Side-chain substitutions in a minibinder against a Flavobacterium lipocalin-like protein

The target is a lipocalin-like domain-containing protein from Flavobacterium.

Target sequence: MVLSLFTFANCKNNQDKILGGTWSIKEIRVNQKNFLPFLYVNTFGFHCEDKSAWFHASYFFESDKLANWEVVENNGIFDSIKIKSKIKIYNDSFKIKITKSTESEQLHLIMESKNVYISAYKIVDDY

Starting binder sequence: MDYEPLPNTEEQRKEAARKGEEVSLREFGMSPEDALLNDDVADKAMELFMNVLDEVGIIRILN

All structures here are computed, and every outcome is a prediction from the modelled interface rather than a measurement.

The first variant gives the binder glutamine in place of both Leu37 and Asp39, and tyrosine in place of Ile58. It ranks far worse than the start, which remains the working design. Leu37 originally rests against target Lys88, Ile89 and Asn115, and Ile58 against target Tyr59. Disturbing that packing may be costly, but the variant cannot be placed reliably on the target.

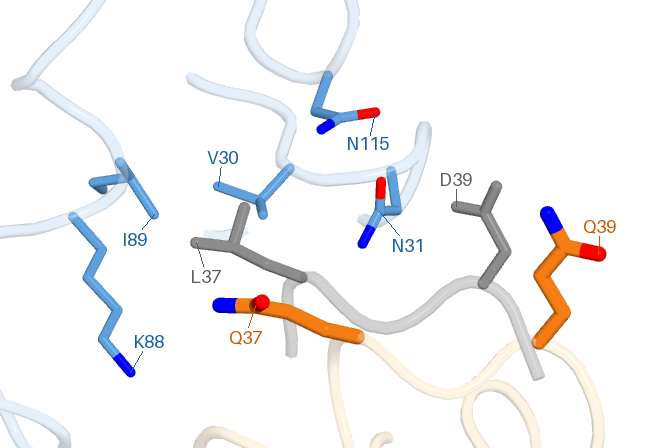
Glutamine in place of binder Leu37 and Asp39 near target Asn31, Ile89 and Asn115, with old side chains gray, new ones orange and target residues blue. Here and below, any dashes link polar atoms that lie close in one sampled model; the discussion ignores those that don't recur across predictions.

With aspartate in place of Ser31 and serine in place of Asp39, the binder ranks better. Ser31 has no lasting contact, whereas Asp31 forms a salt bridge with target Lys88, a plausible source of the gain. Binder position 39 only grazes the target either way, though binder Leu37 gains a backbone hydrogen bond to target Asn31. Both substitutions enter the working design.

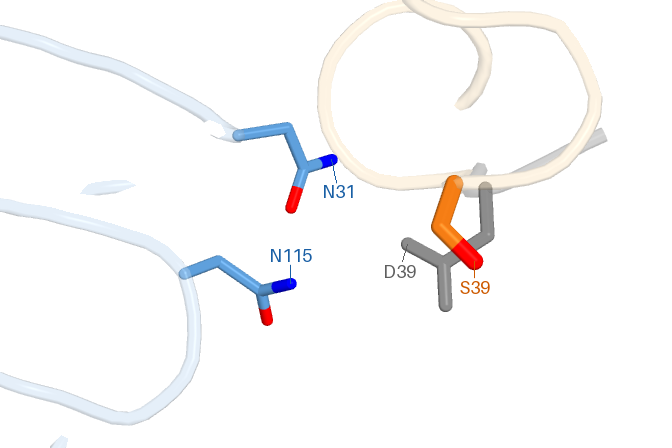
Serine in place of binder Asp39, near target Asn31 and Asn115.

Lysine in place of binder Glu4, with aspartate in place of Ser39, has a negative predicted effect, and neither is kept. Position 4 makes no steady contact in either form. Binder Leu37 loses its backbone hydrogen bond to target Asn31, hinting that serine at 39 helps seat the nearby backbone.

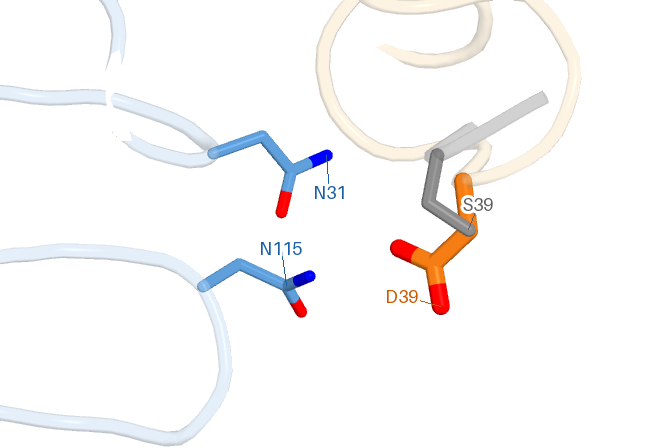
Aspartate in place of binder Ser39, near target Asn31 and Asn115.

A variant with leucine in place of Ala16 and alanine in place of Leu37 is expected to be a much weaker binder. Ala16 only brushes target Tyr59 and Phe60, while alanine at 37 is probably too short to reproduce leucine's packing against target Ile89. No dependable model of the complex emerges to check this.

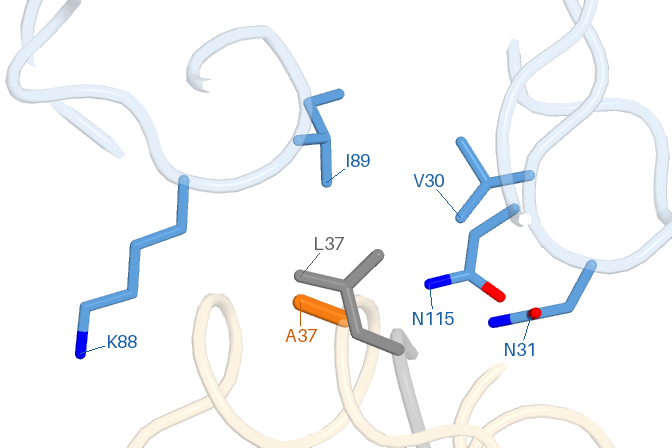
Alanine in place of binder Leu37, near target Lys88, Ile89 and Asn115.

Arginine in place of binder Asp43 and alanine in place of Met50 rank far worse. The salt bridge from Asp43 to target Lys33 gives way to neighboring positive charges, which likely repel. Alanine still touches target Phe38 but loses methionine's reach to target Pro37, so either substitution could contribute.

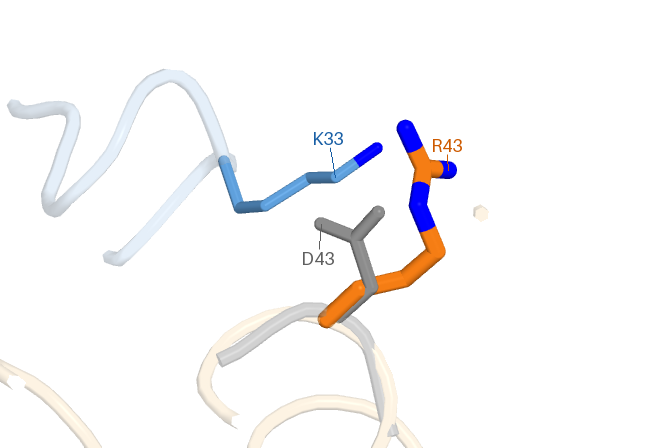
Arginine in place of binder Asp43, beside target Lys33.

For tryptophan in place of binder Pro32 and leucine in place of Glu33, the predicted effect is strongly negative. Pro32 lies against target Phe60, and Glu33 touches target Phe61 and hydrogen-bonds to the backbone of target Lys88. Tryptophan may be too bulky, and leucine's side chain cannot make that bond, but the new binding geometry is uncertain.

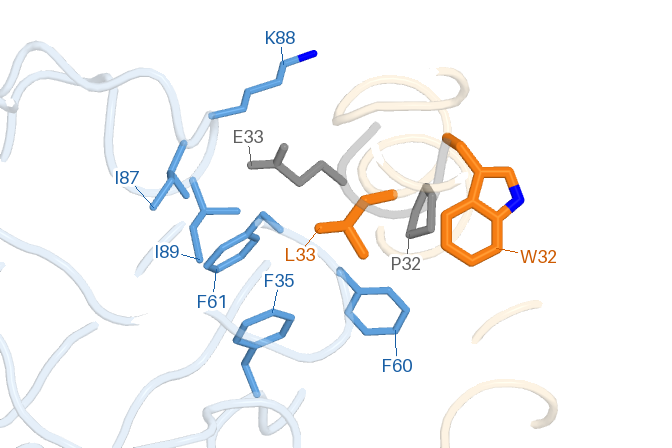
Tryptophan and leucine in place of binder Pro32 and Glu33, near target Phe60, Phe61 and Lys88.

Placing lysine in place of both Leu37 and Ala42 makes the binder rank far worse. Leu37 sits against target Lys88 and Ile89, and Ala42 against target Asn31. Long, positive side chains may fit poorly here, especially beside a target lysine, although the new contacts cannot be modelled reliably.

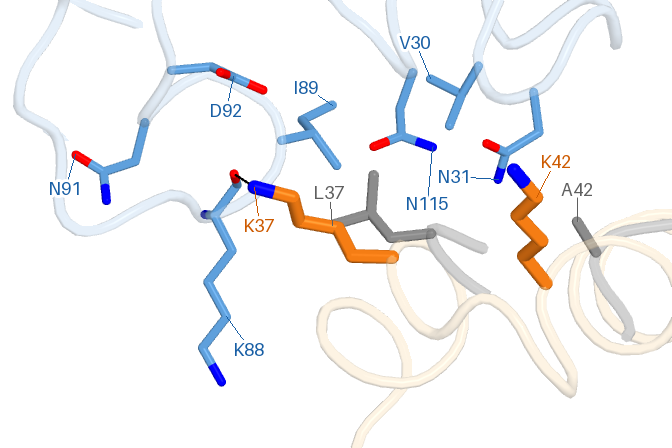
Lysine in place of binder Leu37 and Ala42, near target Asn31, Lys88 and Ile89.

With glutamine in place of Asn8 and tyrosine in place of Leu37, a much weaker binder is expected. Gln8 gains a hydrogen bond to target Tyr59 and Tyr37 gains one to target Asn115, yet leucine's packing against target Lys88 and its backbone bond to target Asn31 disappear. The added hydrogen bonds apparently do not make up for leucine's fit.

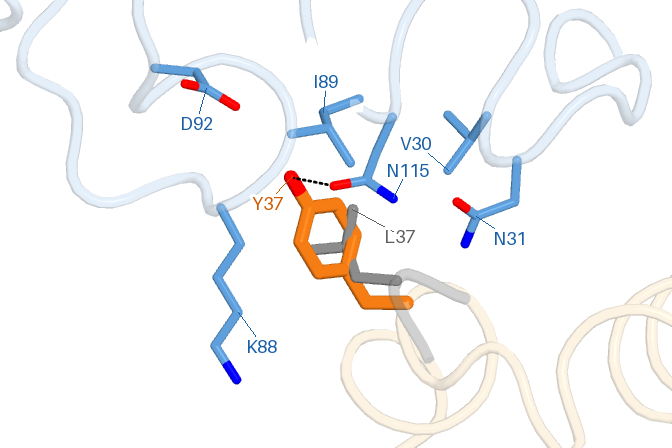
Tyrosine in place of binder Leu37, near target Asn31, Lys88 and Asn115.

Leucine in place of binder Gly20, together with tyrosine in place of Asn51, ranks far worse. From the first helix, Leu20 reaches target Tyr59 and Phe60, where glycine offers almost nothing, while position 51 stays without a steady partner. Binder Leu53 loses touch with target Pro37, but the contacts do not explain so large a drop.

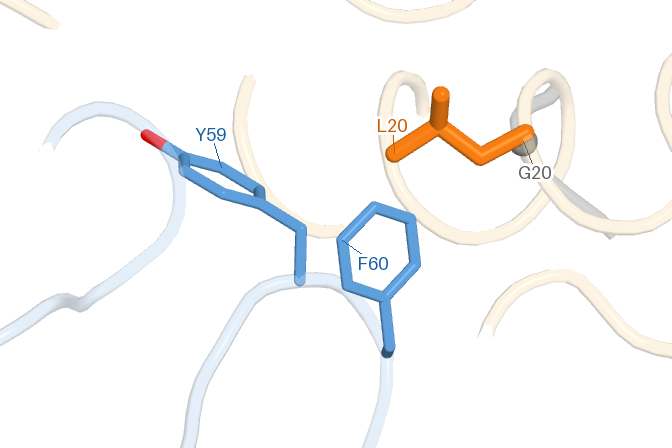
Leucine in place of binder Gly20, beside target Tyr59 and Phe60.

Arginine in place of both Leu37 and Phe49 of the binder has a large negative predicted effect. Arg37 loses the contact with target Asn115 and the backbone bond to target Asn31. Arg49 hydrogen-bonds to the backbone of target Tyr59, but sets a charge against target Phe38 and Phe60, rings that probably prefer a nonpolar neighbor.

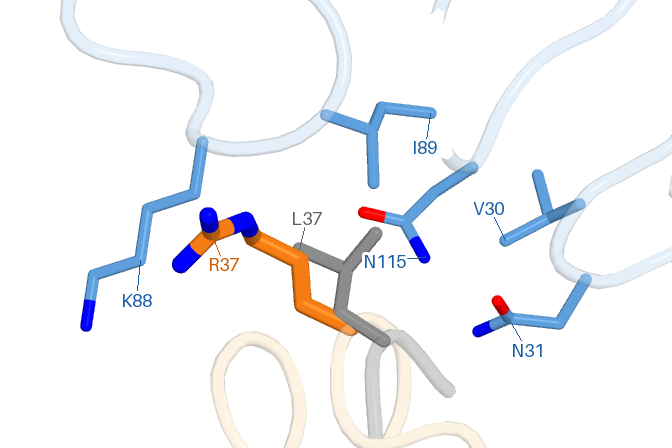
Arginine in place of binder Leu37, near target Asn31, Lys88 and Asn115.

The ranking is about the same with methionine in place of binder Ala17 and isoleucine in place of Glu33, so the working design stands. Met17 spreads along target Tyr59 through Glu62 and makes a backbone hydrogen bond with that tyrosine. Ile33 touches target Phe35 and Phe61 but gives up glutamate's bond to the target Lys88 backbone. Gains and losses may cancel.

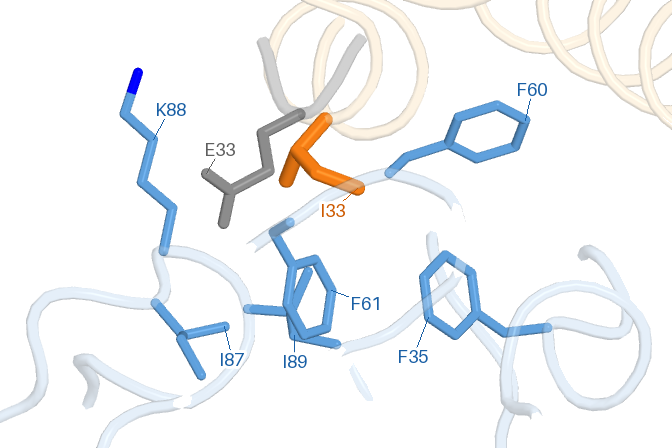
Isoleucine in place of binder Glu33, near target Phe35, Phe61 and Lys88.

Methionine in place of Leu36 and glutamine in place of Leu37 are expected to give a weaker binder. Methionine extends the packing from target Phe35 to Phe38 and Phe60. However, the polar Gln37 loses target Asn115, and binder Asp43 loses its salt bridge to target Lys33, which together may outweigh the added packing.

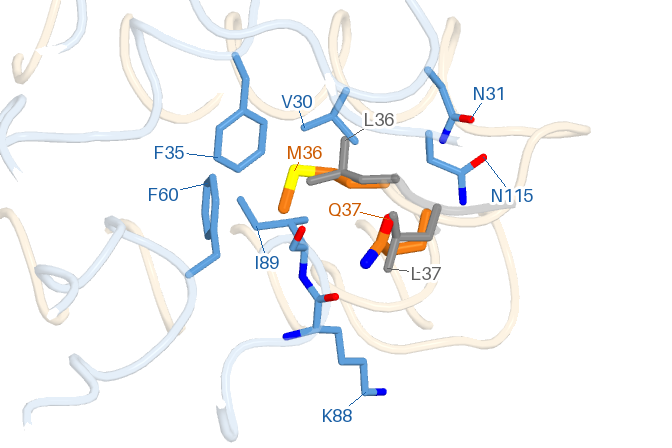
Methionine and glutamine in place of binder Leu36 and Leu37, near target Phe35, Phe60 and Ile89.

A binder with valine in place of Tyr3, phenylalanine in place of Leu37 and glutamine in place of Asp43 ranks far worse. Valine keeps the contact with target Pro37. Phe37, like tyrosine before it, misses target Lys88, and neutral Gln43 cannot form the salt bridge to target Lys33. Either loss could matter.

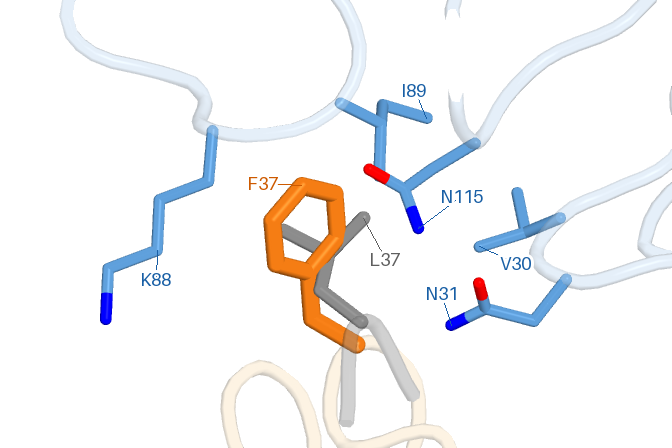
Phenylalanine in place of binder Leu37, near target Lys88, Ile89 and Asn115.

Lysine in place of binder Pro5, leucine in place of Gly20 and phenylalanine in place of Met46 have a positive predicted effect, and all three join the working design. Lys5 only skims the target. Leu20 again meets target Tyr59 and Phe60, and Phe46 adds target Asn34 to methionine's contacts with target Lys33 and Phe38. Fuller packing probably helps, though no single substitution can be credited. The earlier drop with Leu20 may therefore reflect Tyr51 or that particular pairing.

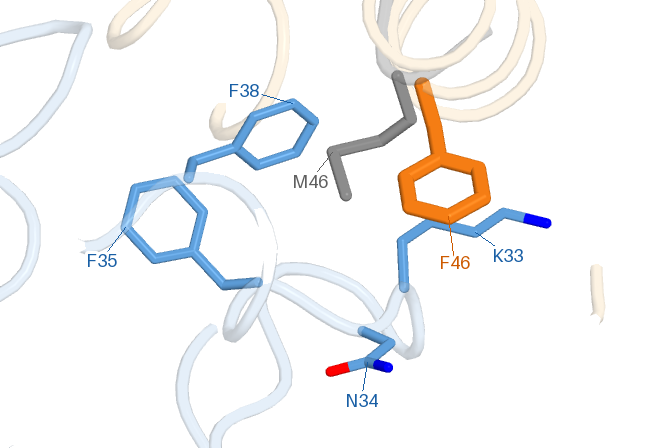
Phenylalanine in place of binder Met46, near target Lys33, Asn34 and Phe38.

With lysine in place of Asp2 and valine in place of Leu36, the variant is expected to be a stronger binder and becomes the working design. Position 2 has no stable contact before or after. Valine trades target Phe35 and Phe38 for Val30, keeping target Phe60 and the backbone bond to target Asn31. Binder Phe46 now also reaches target Val30 and Phe35, suggesting that the smaller valine leaves room for its ring.

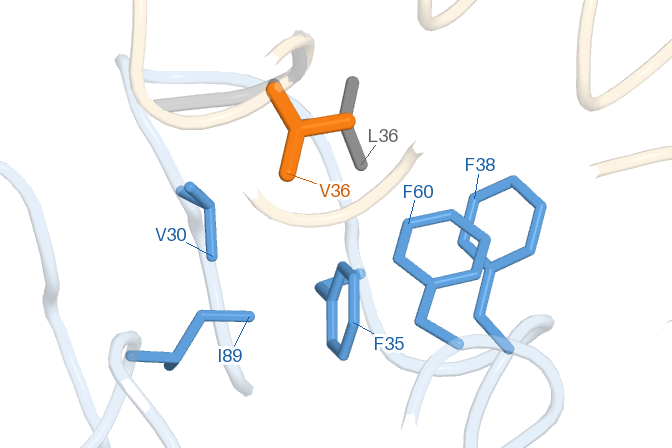
Valine in place of binder Leu36, near target Val30, Phe35 and Phe60.

Leucine in place of binder Asn8, alanine in place of Val36 and aspartate in place of Leu37 rank worse. Position 8 remains peripheral, and Ala36 no longer reaches target Val30. Asp37 hydrogen-bonds to target Asn115 but abandons the packing against target Val30, Lys88 and Ile89. Lost nonpolar contact is the likely cost.

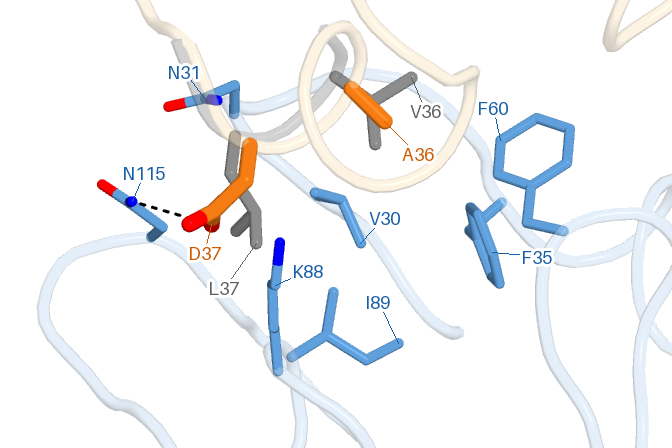
Alanine and aspartate in place of binder Val36 and Leu37, near target Val30, Ile89 and Asn115.

For isoleucine in place of binder Lys5, lysine in place of Asn8 and asparagine in place of Ile58, the predicted effect is roughly neutral, and none is adopted. Positions 5 and 8 make only glancing contact either way. Asn58 still lies against target Tyr59 and adds a hydrogen bond to it, so this loop position seems to tolerate a polar residue.

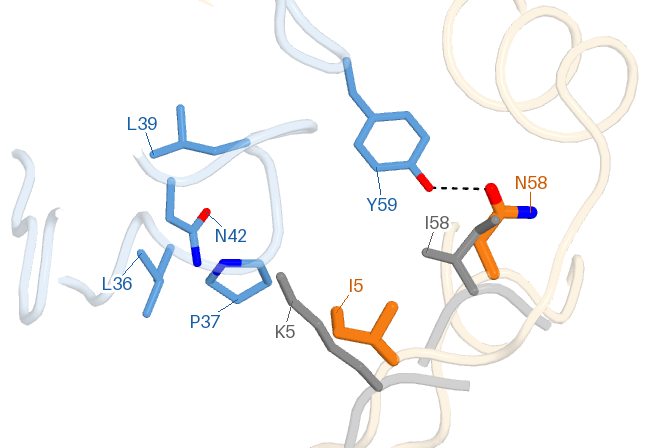
Isoleucine and asparagine in place of binder Lys5 and Ile58, near target Pro37 and Tyr59.

Serine in place of binder Phe46 and leucine in place of Phe49 leave the ranking essentially unchanged and are not kept. Leu49 preserves the nonpolar contact with target Phe38 and Phe60. Ser46 retains target Lys33 but loses Val30, Phe35 and Phe38, and the contacts do not explain why this costs so little.

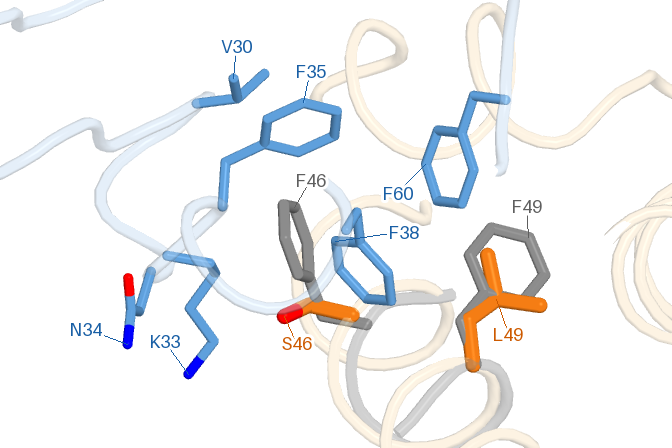
Serine and leucine in place of binder Phe46 and Phe49, near target Lys33, Phe38 and Phe60.

The best design overall carries Lys2, Lys5, Leu20, Asp31, Val36, Ser39 and Phe46. It ranks far better than the start, and its interface is predicted with confidence.

Final binder sequence: MKYEKLPNTEEQRKEAARKLEEVSLREFGMDPEDAVLNSDVADKAFELFMNVLDEVGIIRILN

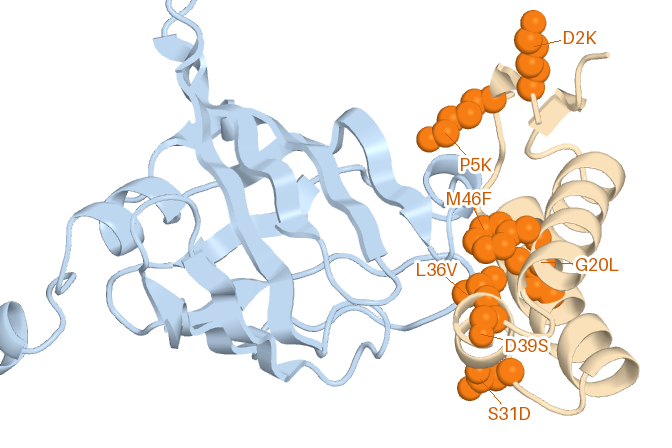
The final complex, with the target pale blue, the binder pale orange and side chains that differ from the start as orange spheres.

The predictions favor a binder that covers target Pro37, Phe38, Tyr59 and Phe60 with nonpolar side chains, here Leu20, Pro32, Phe49, Met50 and Leu53. In the binder's second helix they favor a compact valine at 36 and leucine at 37, the latter against target Val30, Lys88, Ile89 and Asn115. Every variant replacing Leu37 ranks lower, although each also carries other substitutions.

Around this packing, the predictions favor acidic binder residues: Asp31, Glu33 and Asp34 near target Lys88, and Asp43 opposite target Lys33. Binder positions 46 and 58 appear more forgiving, and 49 accepts leucine, at least alongside Ser46. The predictions argue against positive charges beside those target lysines, a charge against the target's phenylalanines, and small, polar, charged or aromatic replacements for binder Leu37.